We began with a nanobody facing a putative IMPACT (Imprinted ancient) family translation regulator from Deinococcus, possibly just one domain of that protein.

The target: MNLGTGGLVRAYGGTAAACLSAAPRTLVRPRQTLTVSVPFEHVGALYHLLGTLDTVRGEETYGAHGVTLGAQLYPEDAGAFTRHLLDATRGAAVIEHGRGGA

The starting nanobody: QVQLQESGGGLVQAGGSLRLSCAASGRTDSIYSMGWFRQAPGKEREFVATIMLEPEFTYYTDSVKGRFTISRDNAKNTVYLQMNSLKPDDTAVYYCAASSDPGGGLNDLESYNYWGQGTQVTVSS

The two are predicted to dock like this:
């Protein structure tokens, strides 16, 4: 009989139960709404940046100048997203905050 | 690295059609968009059309809209340019290009870091 089975069973059982009992706390954090517009040539940058974040996307609207969509993202992501999108589009992106309400 | 091989160029009369192909090989999993640029004698290389791979999105320069169609096969390794209603002004060397820069503009020549050798398209009047 190869040994260790009794120790493995106790270790797995105890450790697994403790891990399940101590499951990570889920934080509920609000997202902010951004309305984002980019010229058609910059659609790639928009989708790529959104794809790197935990976002909820609204429907796309096609206008004369490009694509507009609403995106909900966490506040800590909004600053970096805005900077990266403006940089990637050489300032052509238009980003409006839904909660900024003006 | 990525290698691009164009084919399908040639001589055609105005009003005719050609289909260009560009096969990509190598490390193609790093490619975000593929497209076509062209360079006529004495002119700068200019954007023609591009297809973004995920999500799929096509973008064309104004002078080819409605006449040219860019597409890809399901394997995502080959891109096609169907050129209809060709005009003498479409005469150029056509270059396949691929971009590994997700933040780059789809029509921006500097966003494309892999290039084919080019294929000649000549449209006679």

Numbering runs sequentially along each chain, without an antibody scheme. All structures and binding effects here came from computer prediction, with nothing measured at the bench.

The nanobody sat on a target loop, Phe40 to His42, and the helix after it. From CDR1, Tyr32 lay against the target's His48. In CDR2, Met52 met the target's Gly44, Pro55 its Tyr47, Phe57 its Phe40, Val43 and Tyr62, and Tyr59 its Phe40 and Glu41. From CDR3, Pro102 touched the target's His48, while Leu106 and Asn107 flanked its Glu41. Each mutant was compared with the parent sequence, meaning the best design so far.

## Mutant 1: Gly105His

We turned first to CDR3, where Gly105 grazed the target's Glu41 and His42. Predicted binding strength for Gly105His was lower than for the parent sequence. No reliable pose emerged, so we could only suspect that the ring was too bulky here.

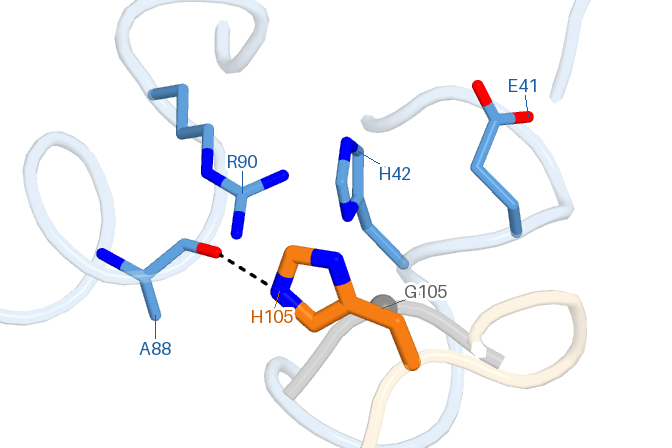
Gly105His near the target's Glu41, His42, Ala88 and Arg90, with the old side chain gray, the new one orange and target residues blue. Only one of the repeated predictions is pictured each time, with dashes for its possible hydrogen bonds; the text counts only contacts that most of the models share.

## Mutant 2: Tyr59Ile

The binder's Tyr59 rested on the target's Phe40 and Glu41, hydrogen bonding to the latter. Tyr59Ile was a neutral change for predicted binding. Isoleucine touched both residues without that bond, and in a shifted pose the binder's Phe57 reached the target's Val67. Nonpolar contact apparently sufficed, but we kept tyrosine.

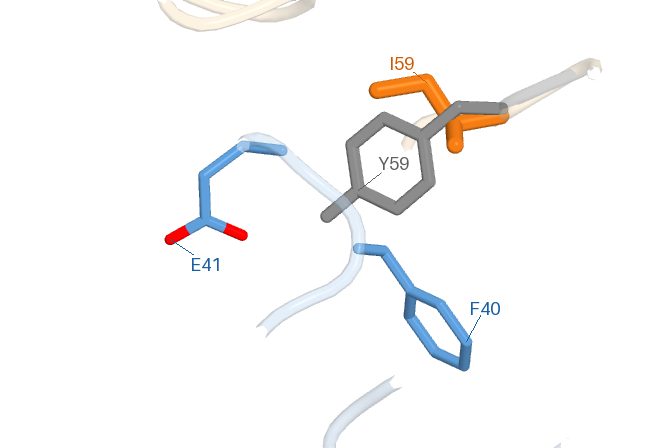
Tyr59Ile by the target's Phe40 and Glu41, with the old binder laid onto the new pose.

## Mutant 3: Leu106Tyr

The binder's Leu106 nestled against the target's Glu41, and their backbones shared a hydrogen bond. With Leu106Tyr, the computed verdict was that binding worsened. The complex could not be placed with confidence; perhaps the aromatic ring disturbed that close approach.

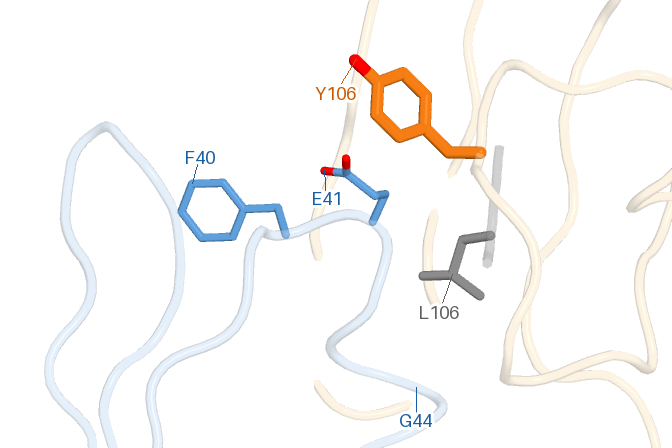
Leu106Tyr with the target's Phe40, Glu41 and Gly44.

## Mutant 4: Leu106Ile

Leu106Ile put an isomer at that same backbone contact with the target's Glu41. Modelled binding was weaker than for the parent sequence. The pose was again uncertain, but since size and hydrophobicity were preserved, shape probably mattered.

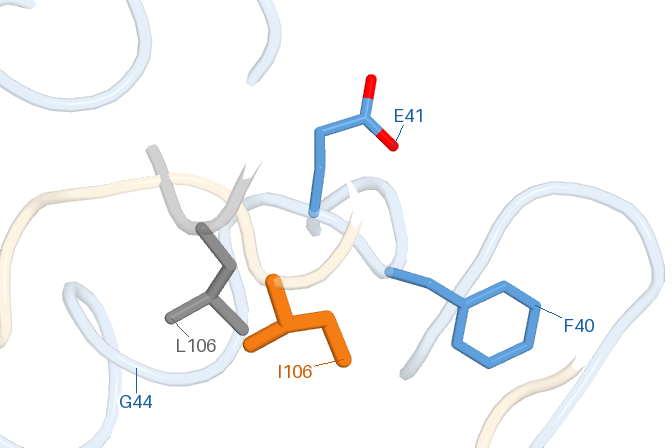
Leu106Ile with the target's Phe40, Glu41 and Gly44.

## Mutant 5: Leu109Ala

Farther along CDR3, Leu109 had no lasting contact with the target. Leu109Ala was an improvement for predicted binding and entered the parent sequence. Alanine made no steady contact either, so the interface did not explain the gain.

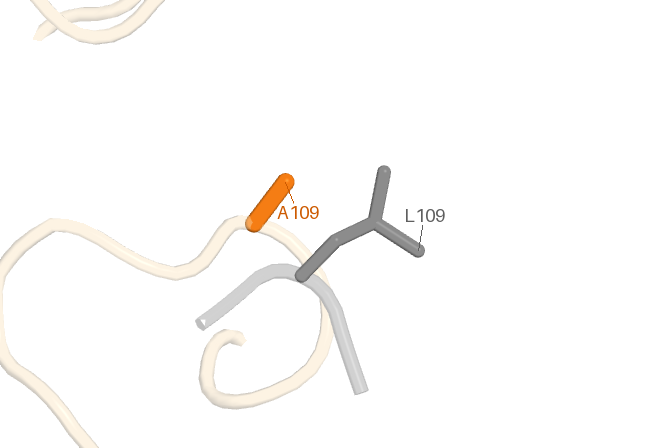
Leu109Ala, with no target residue near enough to draw.

## Mutant 6: Asn107Tyr

The binder's Asn107 leaned on the target's Glu41. With Asn107Tyr, predicted binding worsened sharply. There was no trustworthy pose to inspect, though a large ring may fit poorly where a compact amide had been.

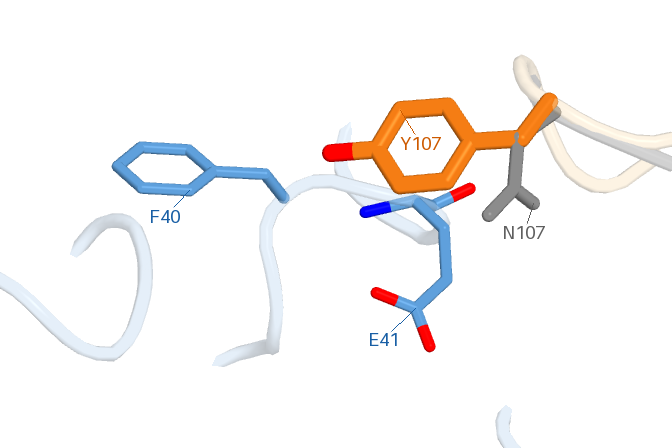
Asn107Tyr beside the target's Phe40 and Glu41.

## Mutant 7: Gly105Ser

We returned to the binder's Gly105, which brushed the target's Glu41 and His42. Binding for Gly105Ser was computed to be stronger, and the replacement joined Leu109Ala in the parent sequence. Serine's contacts were just as faint. It may have steadied the loop, being less flexible than glycine and much smaller than histidine.

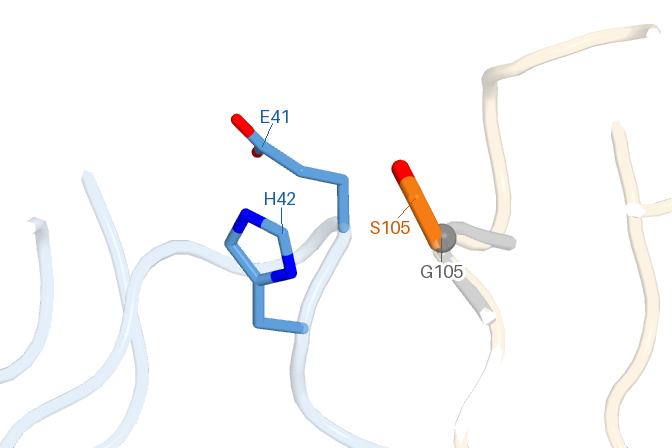
Gly105Ser beside the target's Glu41 and His42.

## Mutant 8: Asn107Tyr

With Ser105 now nearby, Asn107Tyr again replaced the amide lying against the target's Glu41. It was a large setback for predicted binding. Tyrosine touched the target's Phe40 and Glu41 and hydrogen bonded to the Glu41 backbone. The pose shifted: the binder's Ser105 also bonded to Glu41, while its Tyr59 lost touch with that residue. The new bonds apparently did not repay the cost of accommodating the ring.

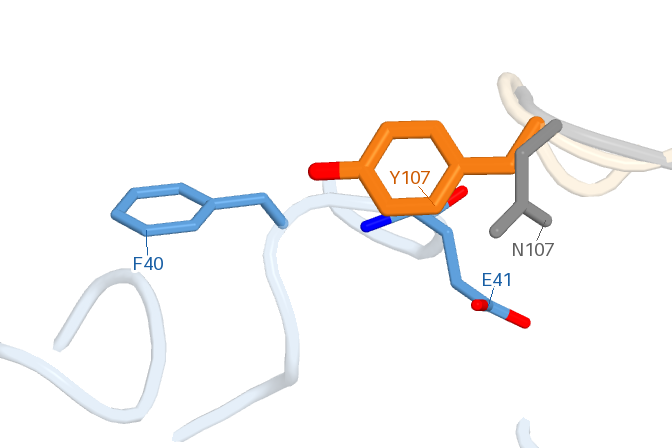
Asn107Tyr in the Ser105 binder, with the target's Phe40 and Glu41.

## Mutant 9: Glu56Met

Over in CDR2, Glu56 made no consistent target contact. With Glu56Met, modelled binding held steady, and the parent sequence stayed. Methionine found no partner either, which probably explained why losing the charge mattered little.

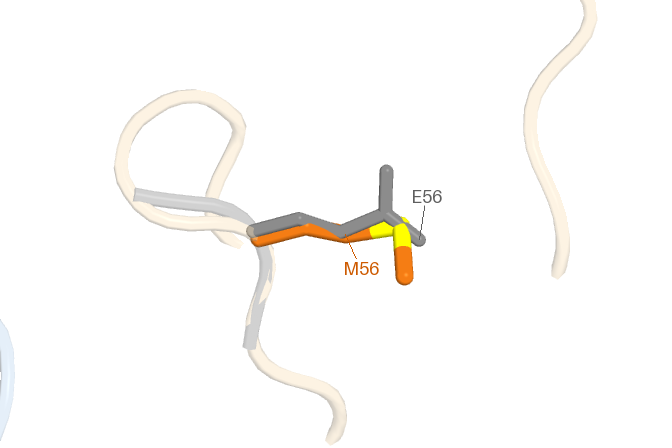
Glu56Met, with no target residue within drawing range.

## Mutant 10: Leu106Lys

Leu106Lys placed a positive charge where the binder's leucine contacted the target's Glu41 and bonded to its backbone. Predicted binding fell far below that of the parent sequence. No dependable pose was found. An opposite charge nearby was seemingly no substitute for leucine's nonpolar fit.

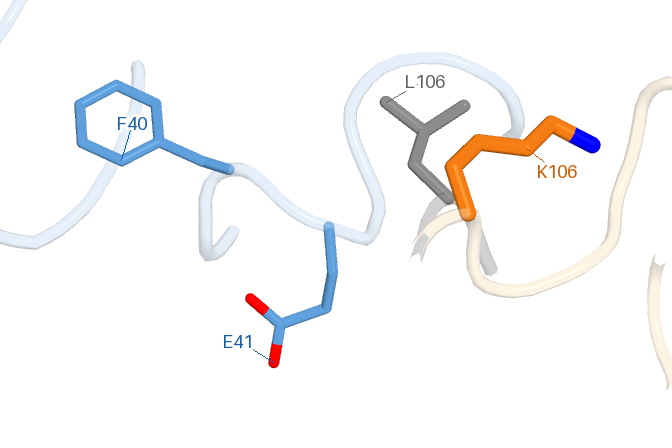
Leu106Lys by the target's Phe40 and Glu41, with the mutant laid onto the earlier design's pose.

## Mutant 11: Leu106Glu

Leu106Glu gave this same partner of the target's Glu41 a negative charge. It was a major setback for computed binding, and the placement was unresolved. Repulsion might have contributed, but lysine had fared badly too, making the loss of leucine's fit the likelier common cause.

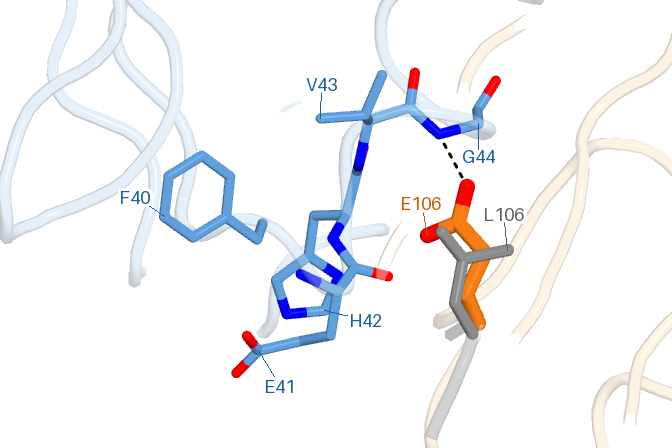
Leu106Glu with the target's stretch from Phe40 to Gly44.

## Mutant 12: Asn107Asp

Asn107Asp turned the binder's amide beside the target's Glu41 into an acid. Predicted binding was about unchanged, so we kept asparagine. Aspartate held the contact despite bringing like charges close together. Set beside tyrosine, this suggested that size mattered more than charge here.

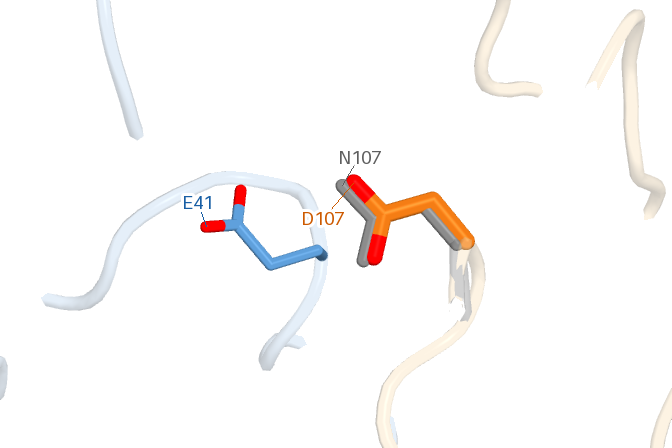
Asn107Asp next to the target's Glu41.

## Mutant 13: Leu106Trp

Leu106Trp brought the largest side chain to the binder's backbone contact with the target's Glu41. Expected binding strength was far lower than for the parent sequence. No pose could be trusted, but the result suggested again that hydrophobicity needed the appropriate shape.

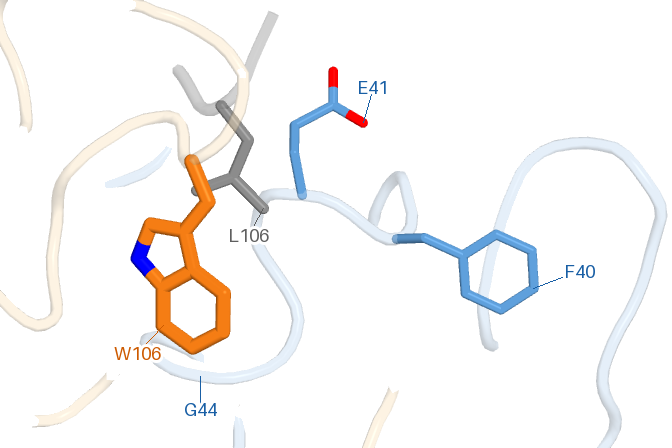
Leu106Trp with the target's Phe40, Glu41 and Gly44.

## Mutant 14: Gly103Leu

In CDR3, Gly103 only skimmed Gly44 and Ala45 on the target's helix. Gly103Leu was a large improvement for predicted binding and was carried into the parent sequence. Leucine settled against the target's Ala45, His48, Leu49 and Ala88. The pose shifted, and the binder's Tyr32 regained its starting contact with His48, which had lapsed along the way. The likely reason for the gain was that leucine covered a largely nonpolar patch that glycine could not fill.

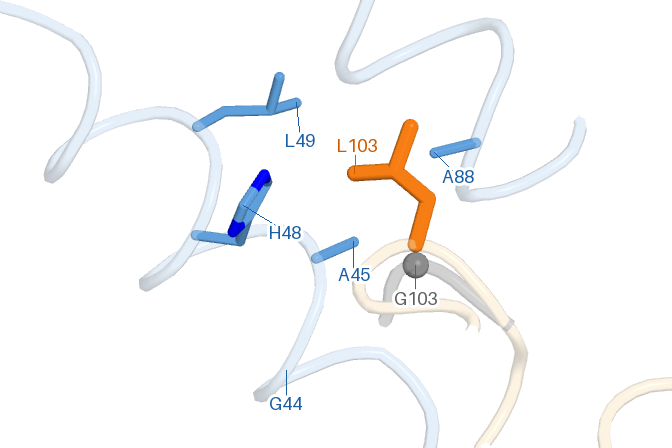
Gly103Leu among the target's Gly44, Ala45, His48, Leu49 and Ala88.

## Mutant 15: Pro102Asn

Next door, the binder's Pro102 lay against the target's His48. With Pro102Asn, computed binding worsened greatly. Asparagine instead touched the target's Gly44 and made a backbone-to-backbone hydrogen bond with its Ala45. As the pose moved, the binder's Phe57 reached the target's Tyr62, but Tyr32 left His48. Proline's rigid ring had probably both covered His48 and held the loop in shape.

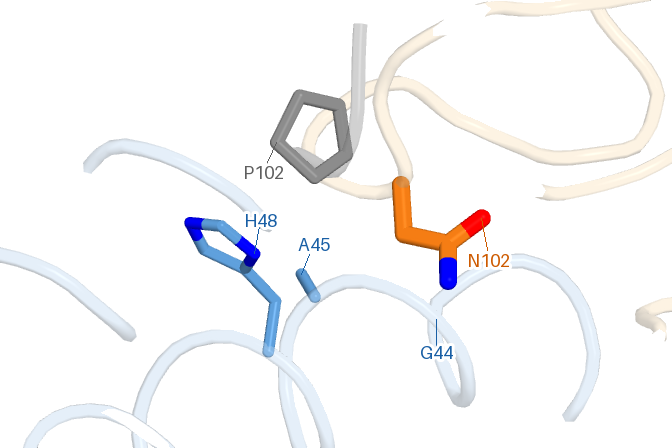
Pro102Asn with the target's Gly44, Ala45 and His48.

## Mutant 16: Glu54Thr

Back in CDR2, Glu54 had no stable partner on the target. Predicted binding for Glu54Thr was level with the parent sequence, which we retained. Threonine found no partner either, consistent with a position outside the working interface.

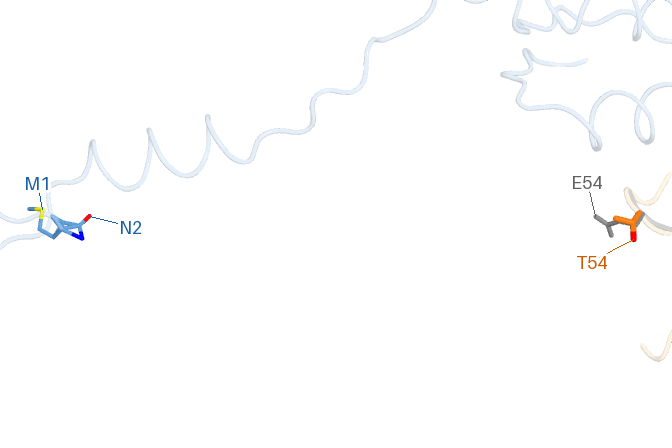
Glu54Thr with the target's Met1 and Asn2.

## Mutant 17: Leu106Ile

We revisited Leu106Ile with Leu103 in place and Leu106 still touching and backbone-bonded to the target's Glu41. It was a setback for modelled binding. Isoleucine kept both interactions, but the pose shifted, with the binder's Tyr59 leaving Glu41 and its Phe57 meeting the target's Tyr62. Branching closer to the backbone may have forced a less favorable seating.

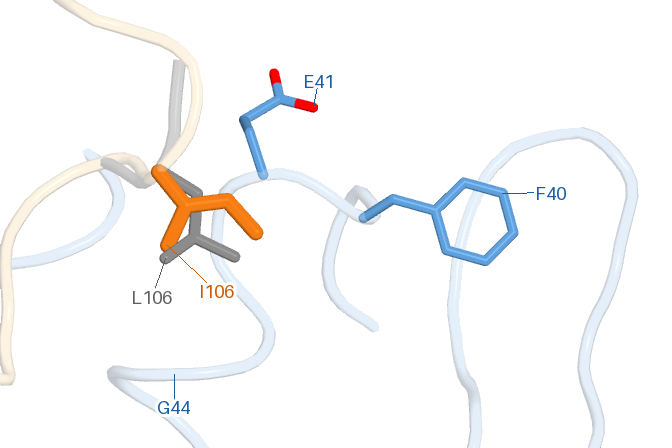
Leu106Ile in the Leu103 binder, with the target's Phe40, Glu41 and Gly44.

## Mutant 18: Tyr59Phe

By now the binder's Tyr59 touched the target's Phe40 and Glu41 without its early hydrogen bond. With Tyr59Phe, predicted binding held steady, and tyrosine stayed. Phenylalanine kept both contacts through a shift in pose, suggesting, as isoleucine had, that the hydroxyl was dispensable.

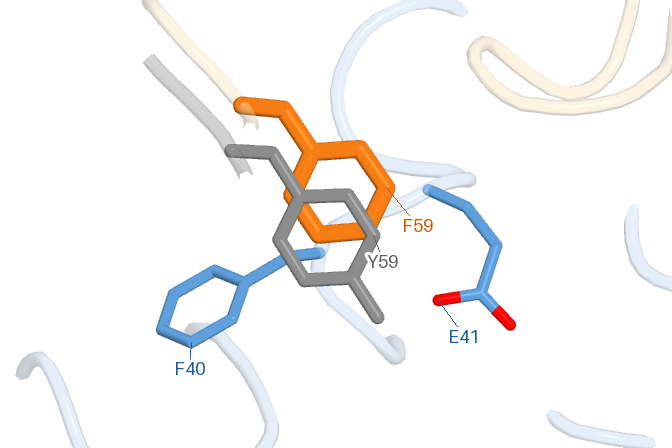
Tyr59Phe against the target's Phe40 and Glu41.

## Mutant 19: Leu53Val

Leu53, in CDR2, had no persistent target contact. Computed binding for Leu53Val matched the parent sequence, so it was not adopted. Valine also stayed clear, and although the pose shifted and the binder's Phe57 met the target's Tyr62, this brought no evident benefit.

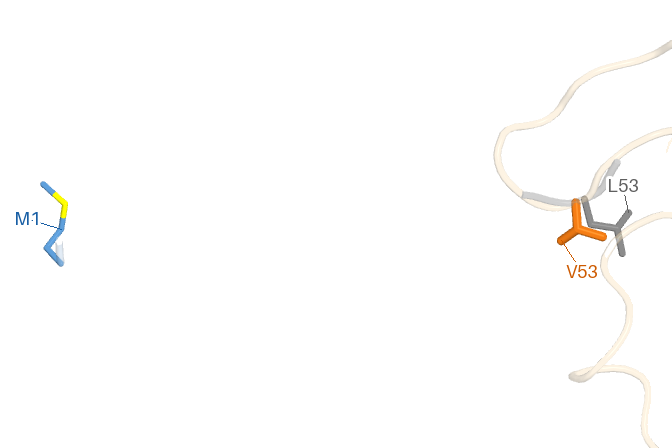
Leu53Val with the target's Met1.

## What this target wanted

The best design was Gly103Leu/Gly105Ser/Leu109Ala, with a confidently modelled interface and far better predicted binding than the start.

Its sequence: QVQLQESGGGLVQAGGSLRLSCAASGRTDSIYSMGWFRQAPGKEREFVATIMLEPEFTYYTDSVKGRFTISRDNAKNTVYLQMNSLKPDDTAVYYCAASSDPLGSLNDAESYNYWGQGTQVTVSS

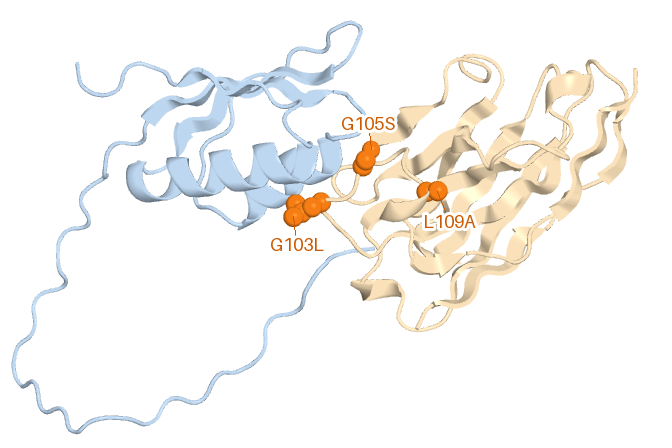
The whole final complex, with the target pale blue, the binder pale orange and side chains differing from the start as orange spheres.

Along the target's helix, the predictions favored a hydrophobic side chain, leucine, at binder position 103 to cover Ala45, His48, Leu49 and Ala88, with proline at 102 against His48. Around the target's Glu41, they favored leucine at 106 over every alternative tried, a compact asparagine or aspartate at 107, and serine at 105. Binder position 59 accepted tyrosine, phenylalanine or isoleucine against Phe40 and Glu41.

The binder's Tyr32, Met52, Pro55 and Phe57 supplied the remaining contacts, though we never varied them. Its positions 53, 54 and 56 tolerated the replacements tried, and alanine was preferred at 109 for reasons the contacts left open.

The predictions argued against histidine at 105, tyrosine at 107, asparagine at 102, and charged, aromatic or beta-branched residues at 106. Overall, they favored filling the nonpolar patch and preserving the fit around Glu41 over adding hydrogen bonds that came with a disturbed pose.